A helical minibinder against an HxlR family regulator

An arginine in a surface loop marked the binding site on this target, a DNA-binding HxlR family transcriptional regulator from Actinomycetes. On one side of it lay a helical surface bearing a phenylalanine, a glycine and more arginines, and on the other a pair of strands joined by a proline-rich loop. The binder was a helical miniprotein of 79 residues. All structures and binding effects described here were computed, and none was measured.

Target sequence: MKVRTRLTHCAVEAAMQVVTGKWKVHILWALSPRPRRFGELRRLLPGVSEKVLIDQLRELMTDEIVHRDSQPGPVPHVEYSLTARGAALNEALRPLGAWGREHL

Starting binder: GLSPRQQRAYDRIRRRIAAKSPEALEAFERFVAAVRDPGASRIEIADANHDFEILLFAHGVDDLYDEVDELTYSIAADR

Predicted starting complex, target first:
């Protein structure tokens, strides 16, 4: 018993669940300008513990919003970045942020 | 082996980390060993670097971040 209008409601609910949590929207915005190392993210997000940040990043990677990659160089390191799906989500969130600034 | 400058930086950093956490010290030693090992893969070094970075922040010694980066970069350049 499926109807298309129910899929529309489920899609919005599913999208909201991707960003549910205290830190996920902040992580998305911190990664918007460029990829970042764990320590850079930690400094940009005052108050987050390392455990919470790792857990939030893991969830975002499971949802394919964030990518973890080894970067080359004389001393290789790990960076976190937005996937194309994550960048699209950030763009979808932009007008929602504008609404929040105006109405809340 | 490490140059005298590298050894002094290594010893100073090691002492500060050891004062805070045996776990962080072990991660530091693993990371430096990986950078020094010609057989270590790039992924192995990156993972050791990342594991160490997390523990720096967990134990309040993240002020050492740049010093460790300078040391390991110097060691890698000498390989």
């Amino acid at each position: 018993m499926k109807v298309r209008t129910r899929l529309t409601h489920c899609a919005v609910e599913a999208a909201m669940q991707v960003v549910t949590g205290k830190w996920k929207v902040h992580i998305l915005w911190a990664l918007s300008p460029r990829p970042r190392r764990f320590g850079e993210l930690r400094r940009l997000l005052p108050g987050v513990s390392e455990k919470v940040l790792i857990d939030q990043l893991r969830e975002l990677m499971t949802d394919e919003i964030v990518h973890r990659d080894s970067q080359p160089g004389p001393v290789p390191h790990v960076e976190y970045s937005l996937t194309a799906r994550g960048a699209a989500l950030n763009e979808a969130l932009r007008p929602l942020g504008a609404w929040g600034r105006e109405h809340l | 082996g490490l140059s005298p400058r590298q050894q002094r930086a290594y010893d100073r950093i090691r002492r500060r980390i050891a004062a805070k956490s045996p776990e962080a010290l072990e991660a530091f030693e693993r990371f430096v060993a990986a950078v020094r090992d010609p057989g270590a893969s790039r992924i192995e070094i990156a993972d050791a670097n990342h594991d160490f970075e997390i523990l720096l922040f967990a134990h309040g010694v993240d002020d050492l971040y740049d010093e460790v980066d300078e040391l390991t970069y110097s060691i890698a350049a000498d390989r």

In the starting model, the binder's N49, E53, Y65 and D69 surrounded that arginine, the target's R37. Helices 3 and 4 of the binder supplied nearly all the contacts. Each candidate was compared with its parent, the best design at that point.

The first candidate carried Y65W in helix 4, where the tyrosine had hydrogen-bonded to the target's R37 and rested against its R43. With this mutation, the binder was predicted to bind better. The tryptophan gave up the hydrogen bond but packed against target residues R37, G39 and R43, and the binder's Y73 gained contact with the target's V75. The broader ring probably covered the flat, arginine-flanked surface more fully. This candidate became the parent.

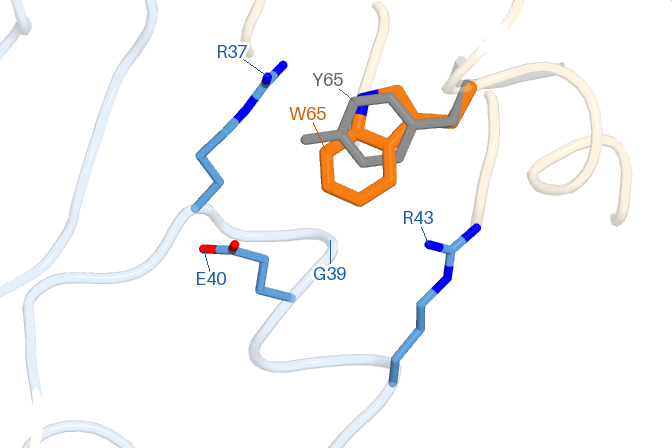
Y65W beside target residues R37, G39, E40 and R43, with the old side chain gray, the new one orange and the target blue. Throughout, dashed lines are the polar contacts of just the one model drawn; the text follows the consensus of the predictions, so the two can differ.

The next combined F57L, Y73R and R79K. F57 in helix 3 had lain against the target's G39, R42 and R43, and Y73 in helix 4 against its P74 and V75, while the terminal R79 had no lasting contact. The predicted outcome was a greatly destabilized complex. No reliable binding mode emerged. Two aromatic contacts were at stake, but their separate costs could not be read.

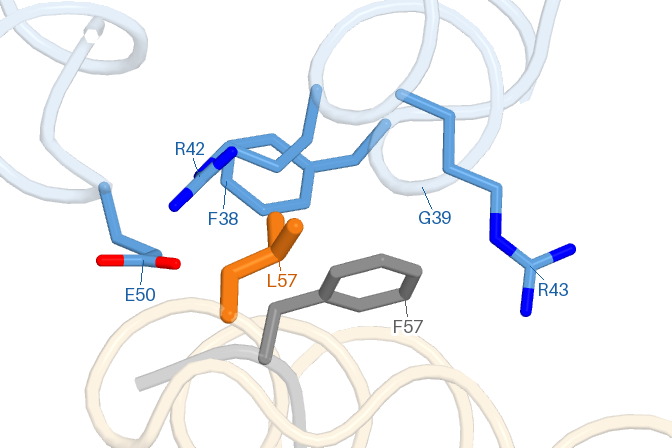
F57L overlaid on the parent's pose, near target residues F38, G39, R42, R43 and E50.

H50L replaced a helix 3 histidine that packed on the target's V78 and hydrogen-bonded to its Y80. When introduced, it severely impaired predicted binding. Leucine touched the target's F38 and V78 but could not bond to Y80, suggesting that hydrophobic contact alone was insufficient here.

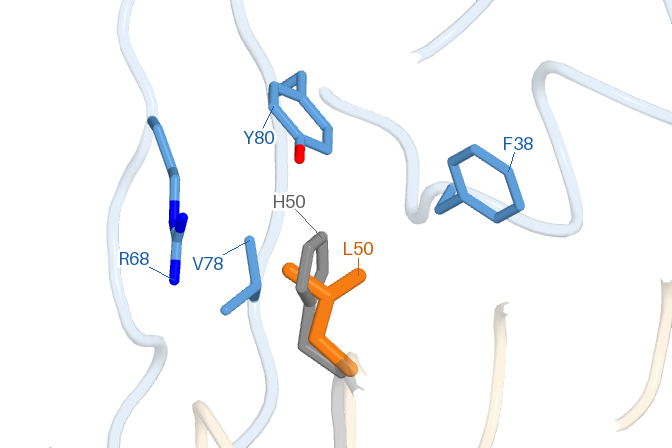
H50L with target residues F38, R68, V78 and Y80.

F57L was then made alone, removing the ring that covered the target's G39, R42 and R43. The modelled grip became looser than the parent's. Leucine contacted the target's F38 and R42 instead. The binder's E53 also lost its packing on the target's F38 and G39, and the backbone of its D62 lost a hydrogen bond to the target's R43. A flat ring apparently helped seat this whole region.

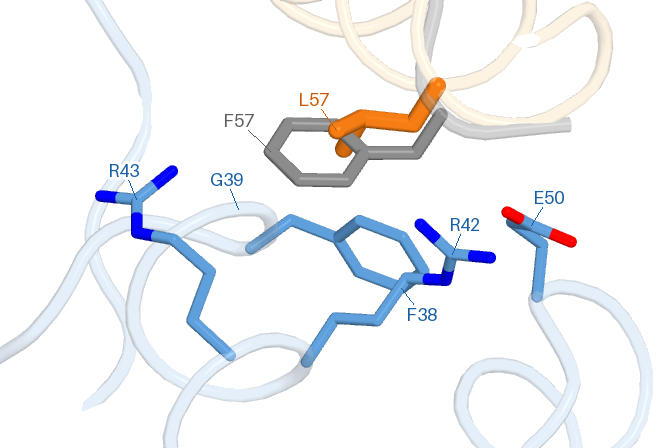
F57L with target residues F38, G39, R42, R43 and E50.

H50D put an acid in place of the histidine beside the target's V78 and Y80. It made for a far worse binder in the prediction. Aspartate kept both contacts and added a salt bridge to the target's R68, although the distant bond between binder D62 and target R43 disappeared. The Y80 hydrogen bond was evidently not enough, and histidine's shape or lack of negative charge may also have mattered.

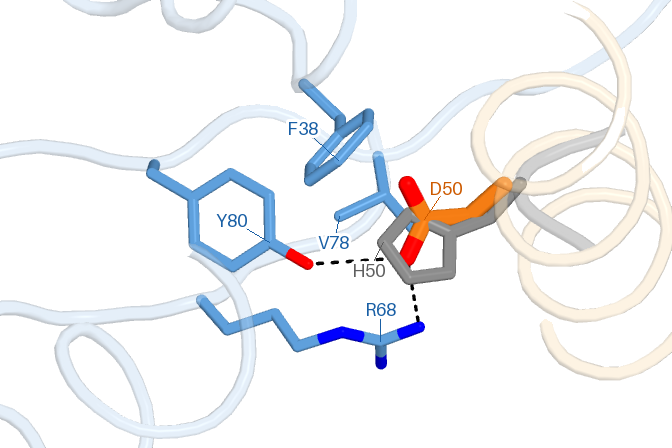
H50D with target residues F38, R68, V78 and Y80.

I45M, E53D and F57L came together in helix 3. I45 had touched the target's P76, and F57 its G39, R42 and R43. E53 had packed along target residues R37 to G39, forming a salt bridge with R37 and a hydrogen bond to the G39 backbone. With these mutations, binding was expected to be much worse. The model found no convincing placement. F57L had already been unfavorable alone, but the other two may have contributed.

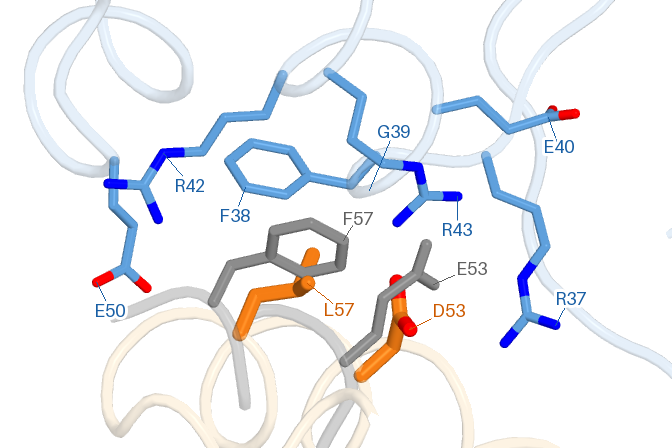
E53D and F57L near target residues R37, F38, G39, E40, R42, R43 and E50.

Another candidate joined I45T, H50L and Y73E, altering the respective contacts with the target's P76, its V78 and Y80, and its P74 and V75. The computed outcome was a far less stable complex. Its geometry was uncertain. H50L might have accounted for the loss, leaving the other mutations unjudged.

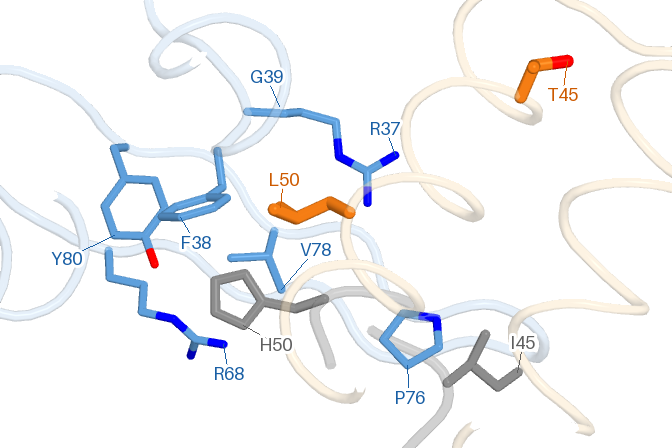
H50L and I45T near target residues R37, F38, G39, R68, P76, V78 and Y80.

A58R lengthened a helix 3 alanine that touched the target's E50. Its introduction improved predicted binding. Arginine preserved the contact and added a salt bridge to E50, a plausible source of the gain. This candidate became the parent.

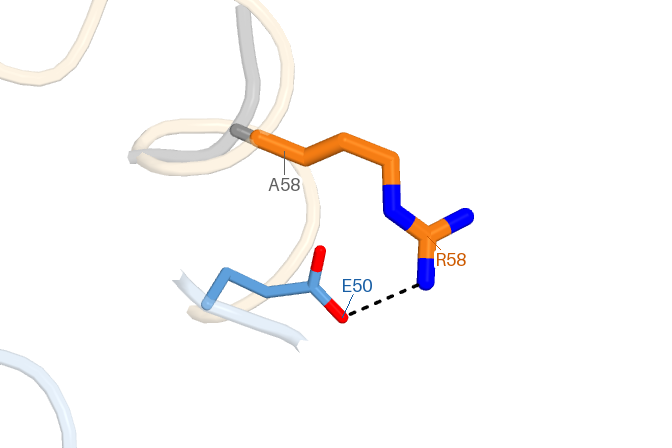
A58R with the target's E50.

I43D, I45T and R58G followed, all in helix 3. I43 had only grazed the target's S70, I45 had packed on its P76, and R58 had paired with its E50. Once these were made, the predicted grip was tighter than the parent's. D43 hydrogen-bonded to S70 and T45 stayed against P76, while G58 lost the salt bridge and scarcely reached E50. The new hydrogen bond may have helped, but no mutation could be credited individually. All three passed into the new parent.

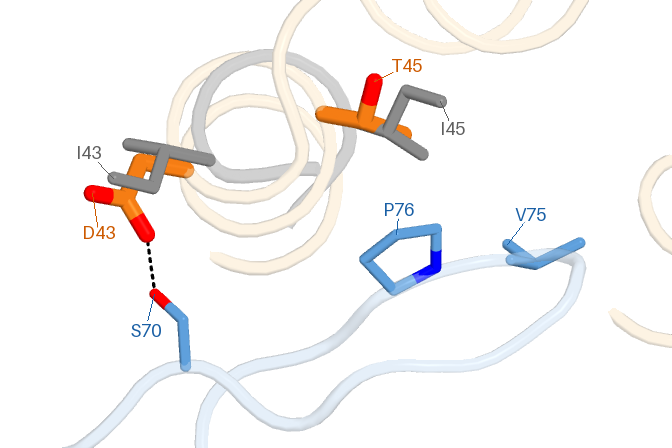
I45T and I43D with target residues S70, V75 and P76.

H50Q offered an amide in place of the histidine contacting the target's V78 and Y80. The result was a worse binder by prediction, though the loss was milder than with leucine or aspartate. Glutamine kept both contacts and also bonded to the target's R68, but the binder's E53, F57 and D62 lost contacts around the target's G39 and R43. Neutral polarity seemed only a partial substitute for the histidine ring.

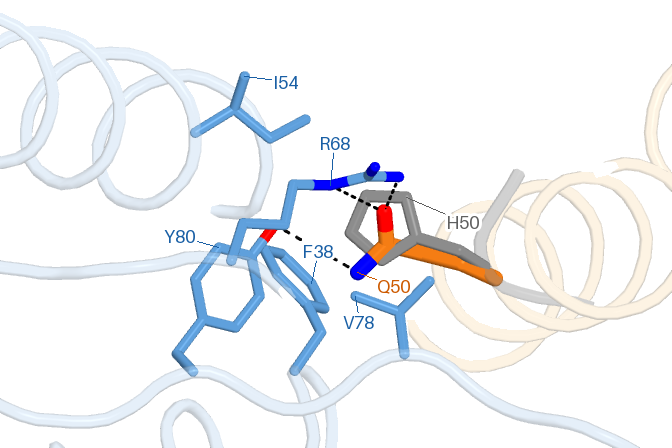
H50Q with target residues F38, I54, R68, V78 and Y80.

R42Y changed the binder's own R42, which lay in helix 3 against the target's P72 and P76. With this mutation, predicted binding was far worse. Tyrosine kept those contacts, reached the target's S70 and Q71, and bonded to the Q71 backbone. However, the binder's A46 lost the target's S70, and its F57 and D62 lost the target's R43. The local gain may have shifted the binder out of position.

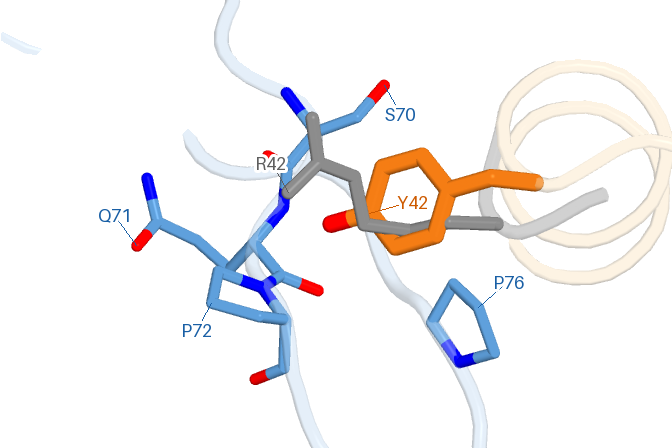
R42Y with target residues S70, Q71, P72 and P76.

E70R reversed the charge of a helix 4 residue with no persistent target contact. The predicted outcome was strong destabilization. Arginine made no steady contact either. The binder's H50 gained a hydrogen bond to the target's R68, while its F57, D62 and W65 all lost the target's R43. Direct contacts at the mutated position offered no explanation, though added positive charge may have been unwelcome facing an arginine-rich site.

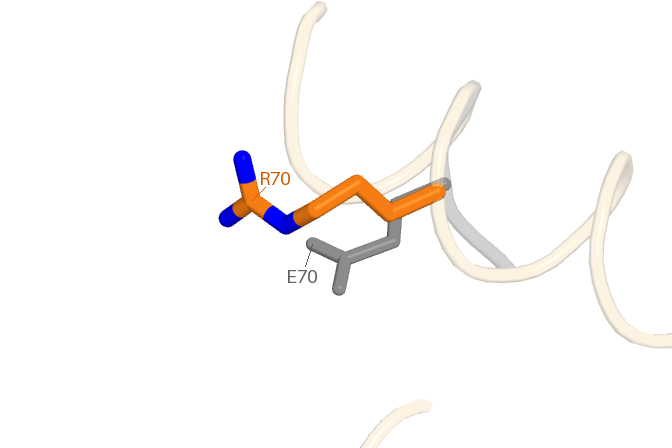
E70R, with no target residue close enough to be drawn.

D47E extended a helix 3 acid that formed a salt bridge with the target's R68. When introduced, it had essentially no effect on predicted binding. The bridge persisted, and the binder's H50 also bonded to R68. The flexible arginine could presumably accommodate either length of acid. The parent was retained.

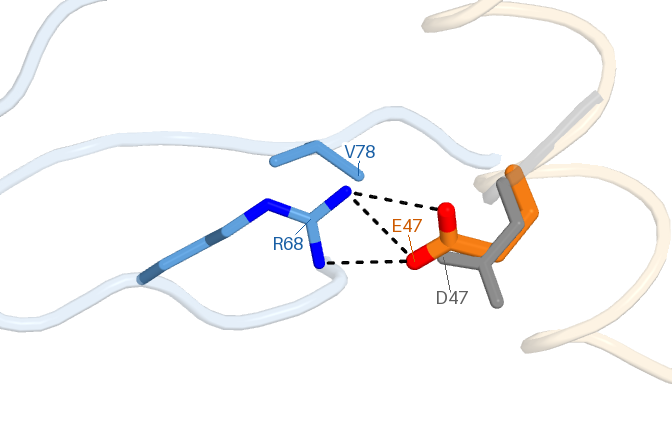
D47E with target residues R68 and V78.

N49T altered a helix 3 asparagine that hydrogen-bonded to the target's R37 and P76 backbone and packed on its H77. Once it was made, the expected grip was far looser. No dependable pose was found. The shorter, branched threonine probably could not link the two target loops as the amide had.

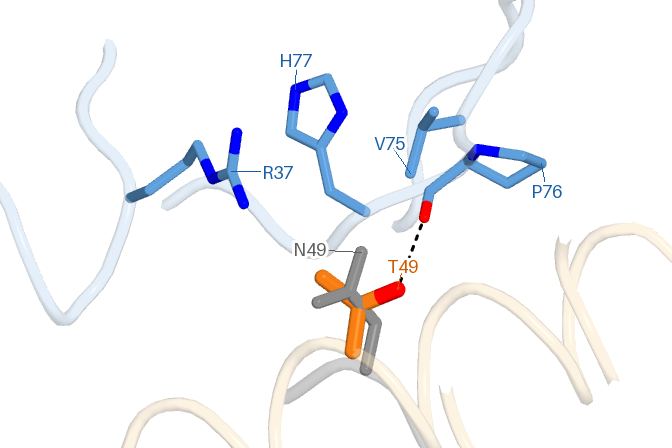
N49T near target residues R37, V75, P76 and H77.

R42Y returned alongside D62E and Y73E. The binder's R42 had touched the target's P72 and P76, D62 had bonded through its backbone to the target's R43, and Y73 had covered the target's P74 and V75. Together they made for a binder of about unchanged predicted strength. Y42 packed on S70, P72 and P76, E62 kept the backbone bond, and E73 touched only V75. The companions apparently offset the cost of R42Y, perhaps by preserving the hold on R43. The parent again stood.

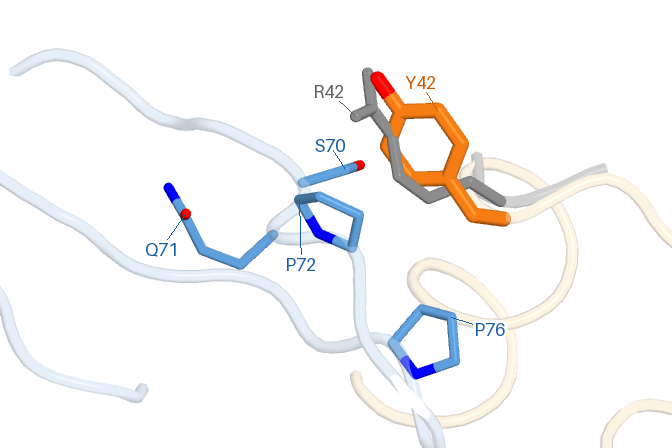
R42Y with target residues S70, Q71, P72 and P76.

D43N, E53Y and I54V were combined in helix 3. D43 had bonded to the target's S70, E53 had engaged its R37, F38 and G39, and the binder's I54 had packed on the target's F38, E50 and I54. With these mutations, the binder was predicted to bind far worse. Its placement was unresolved. Removing the acid that paired with R37 was a likely cause, but was not tested alone.

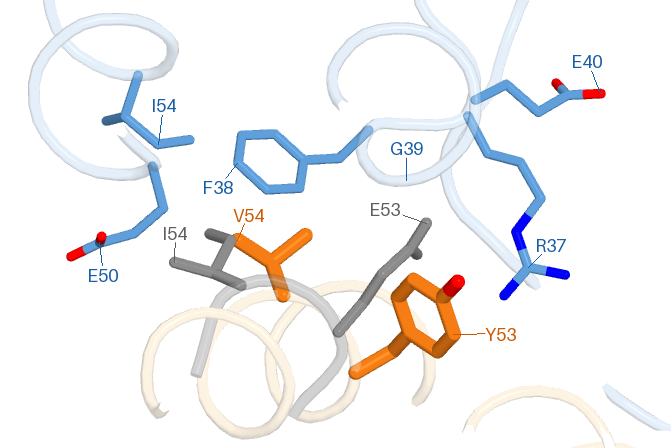
E53Y and I54V overlaid on the parent's pose, near target residues R37, F38, G39, E40, E50 and I54.

A46W enlarged a helix 3 alanine nestled against the target's S70, P76 and H77. The computed outcome was a severely destabilized complex. No trustworthy arrangement appeared, probably because so close an approach left no room for an indole.

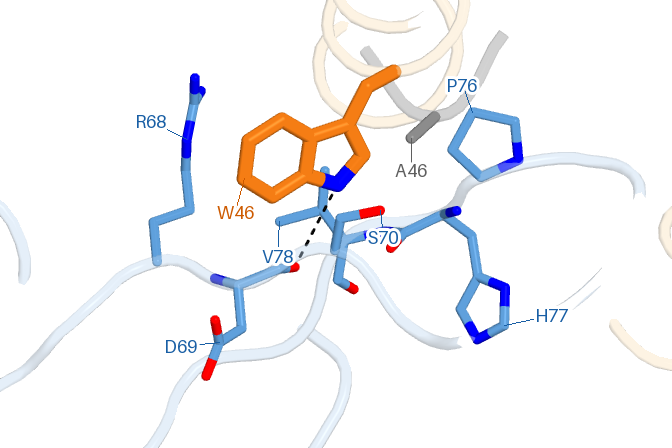
A46W near target residues R68, D69, S70, P76, H77 and V78.

E53D shortened the glutamate that ran along the target's R37, F38 and G39. Introduced alone, it greatly impaired predicted binding. Aspartate kept the R37 salt bridge and the G39 backbone bond but lost the packing, and the binder's I54 lost contact with the target's E50. Length therefore seemed to matter as well as charge.

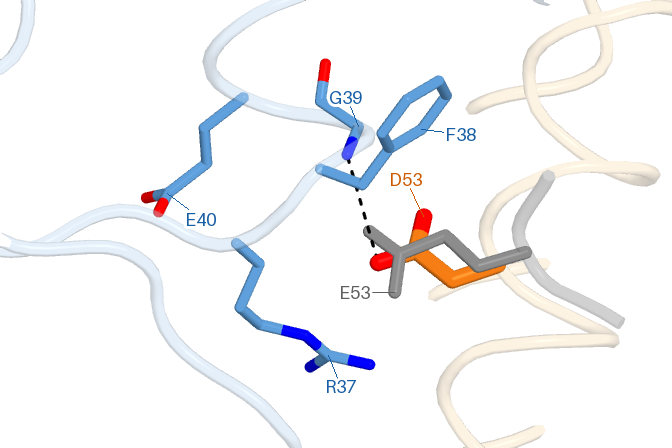
E53D with target residues R37, F38, G39 and E40.

The best design was the parent established by I43D, I45T and R58G. It differed from the start by I43D, I45T, A58G and Y65W, and was predicted to bind far better, with a confidently modelled interface.

Final binder: GLSPRQQRAYDRIRRRIAAKSPEALEAFERFVAAVRDPGASRDETADANHDFEILLFGHGVDDLWDEVDELTYSIAADR

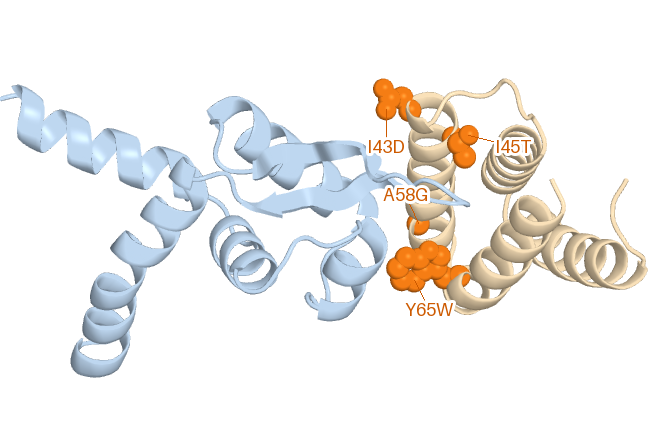
The final complex, with the target pale blue, the binder pale orange and the side chains that differ from the start as orange spheres.

The predictions favored a binder that met the target's R37 with an amide at position 49 and a full-length glutamate at 53, accompanied by the untested D69. They favored aromatic rings over the target's G39 and R43, with phenylalanine at 57 and tryptophan at 65, histidine at 50 against the target's V78 and Y80, and a small residue at 46. Either acid served at 47. Arginine at 58 helped but was dispensable in a combination that placed aspartate at 43 and threonine at 45.

The predictions disfavored shortening E53, replacing N49 or H50, putting leucine at 57, adding bulk at 46, reversing the charge at 70, and introducing tyrosine at 42 alone. A new local bond was no guarantee of better predicted binding, and several candidates that gained one lost their hold on the target's R43.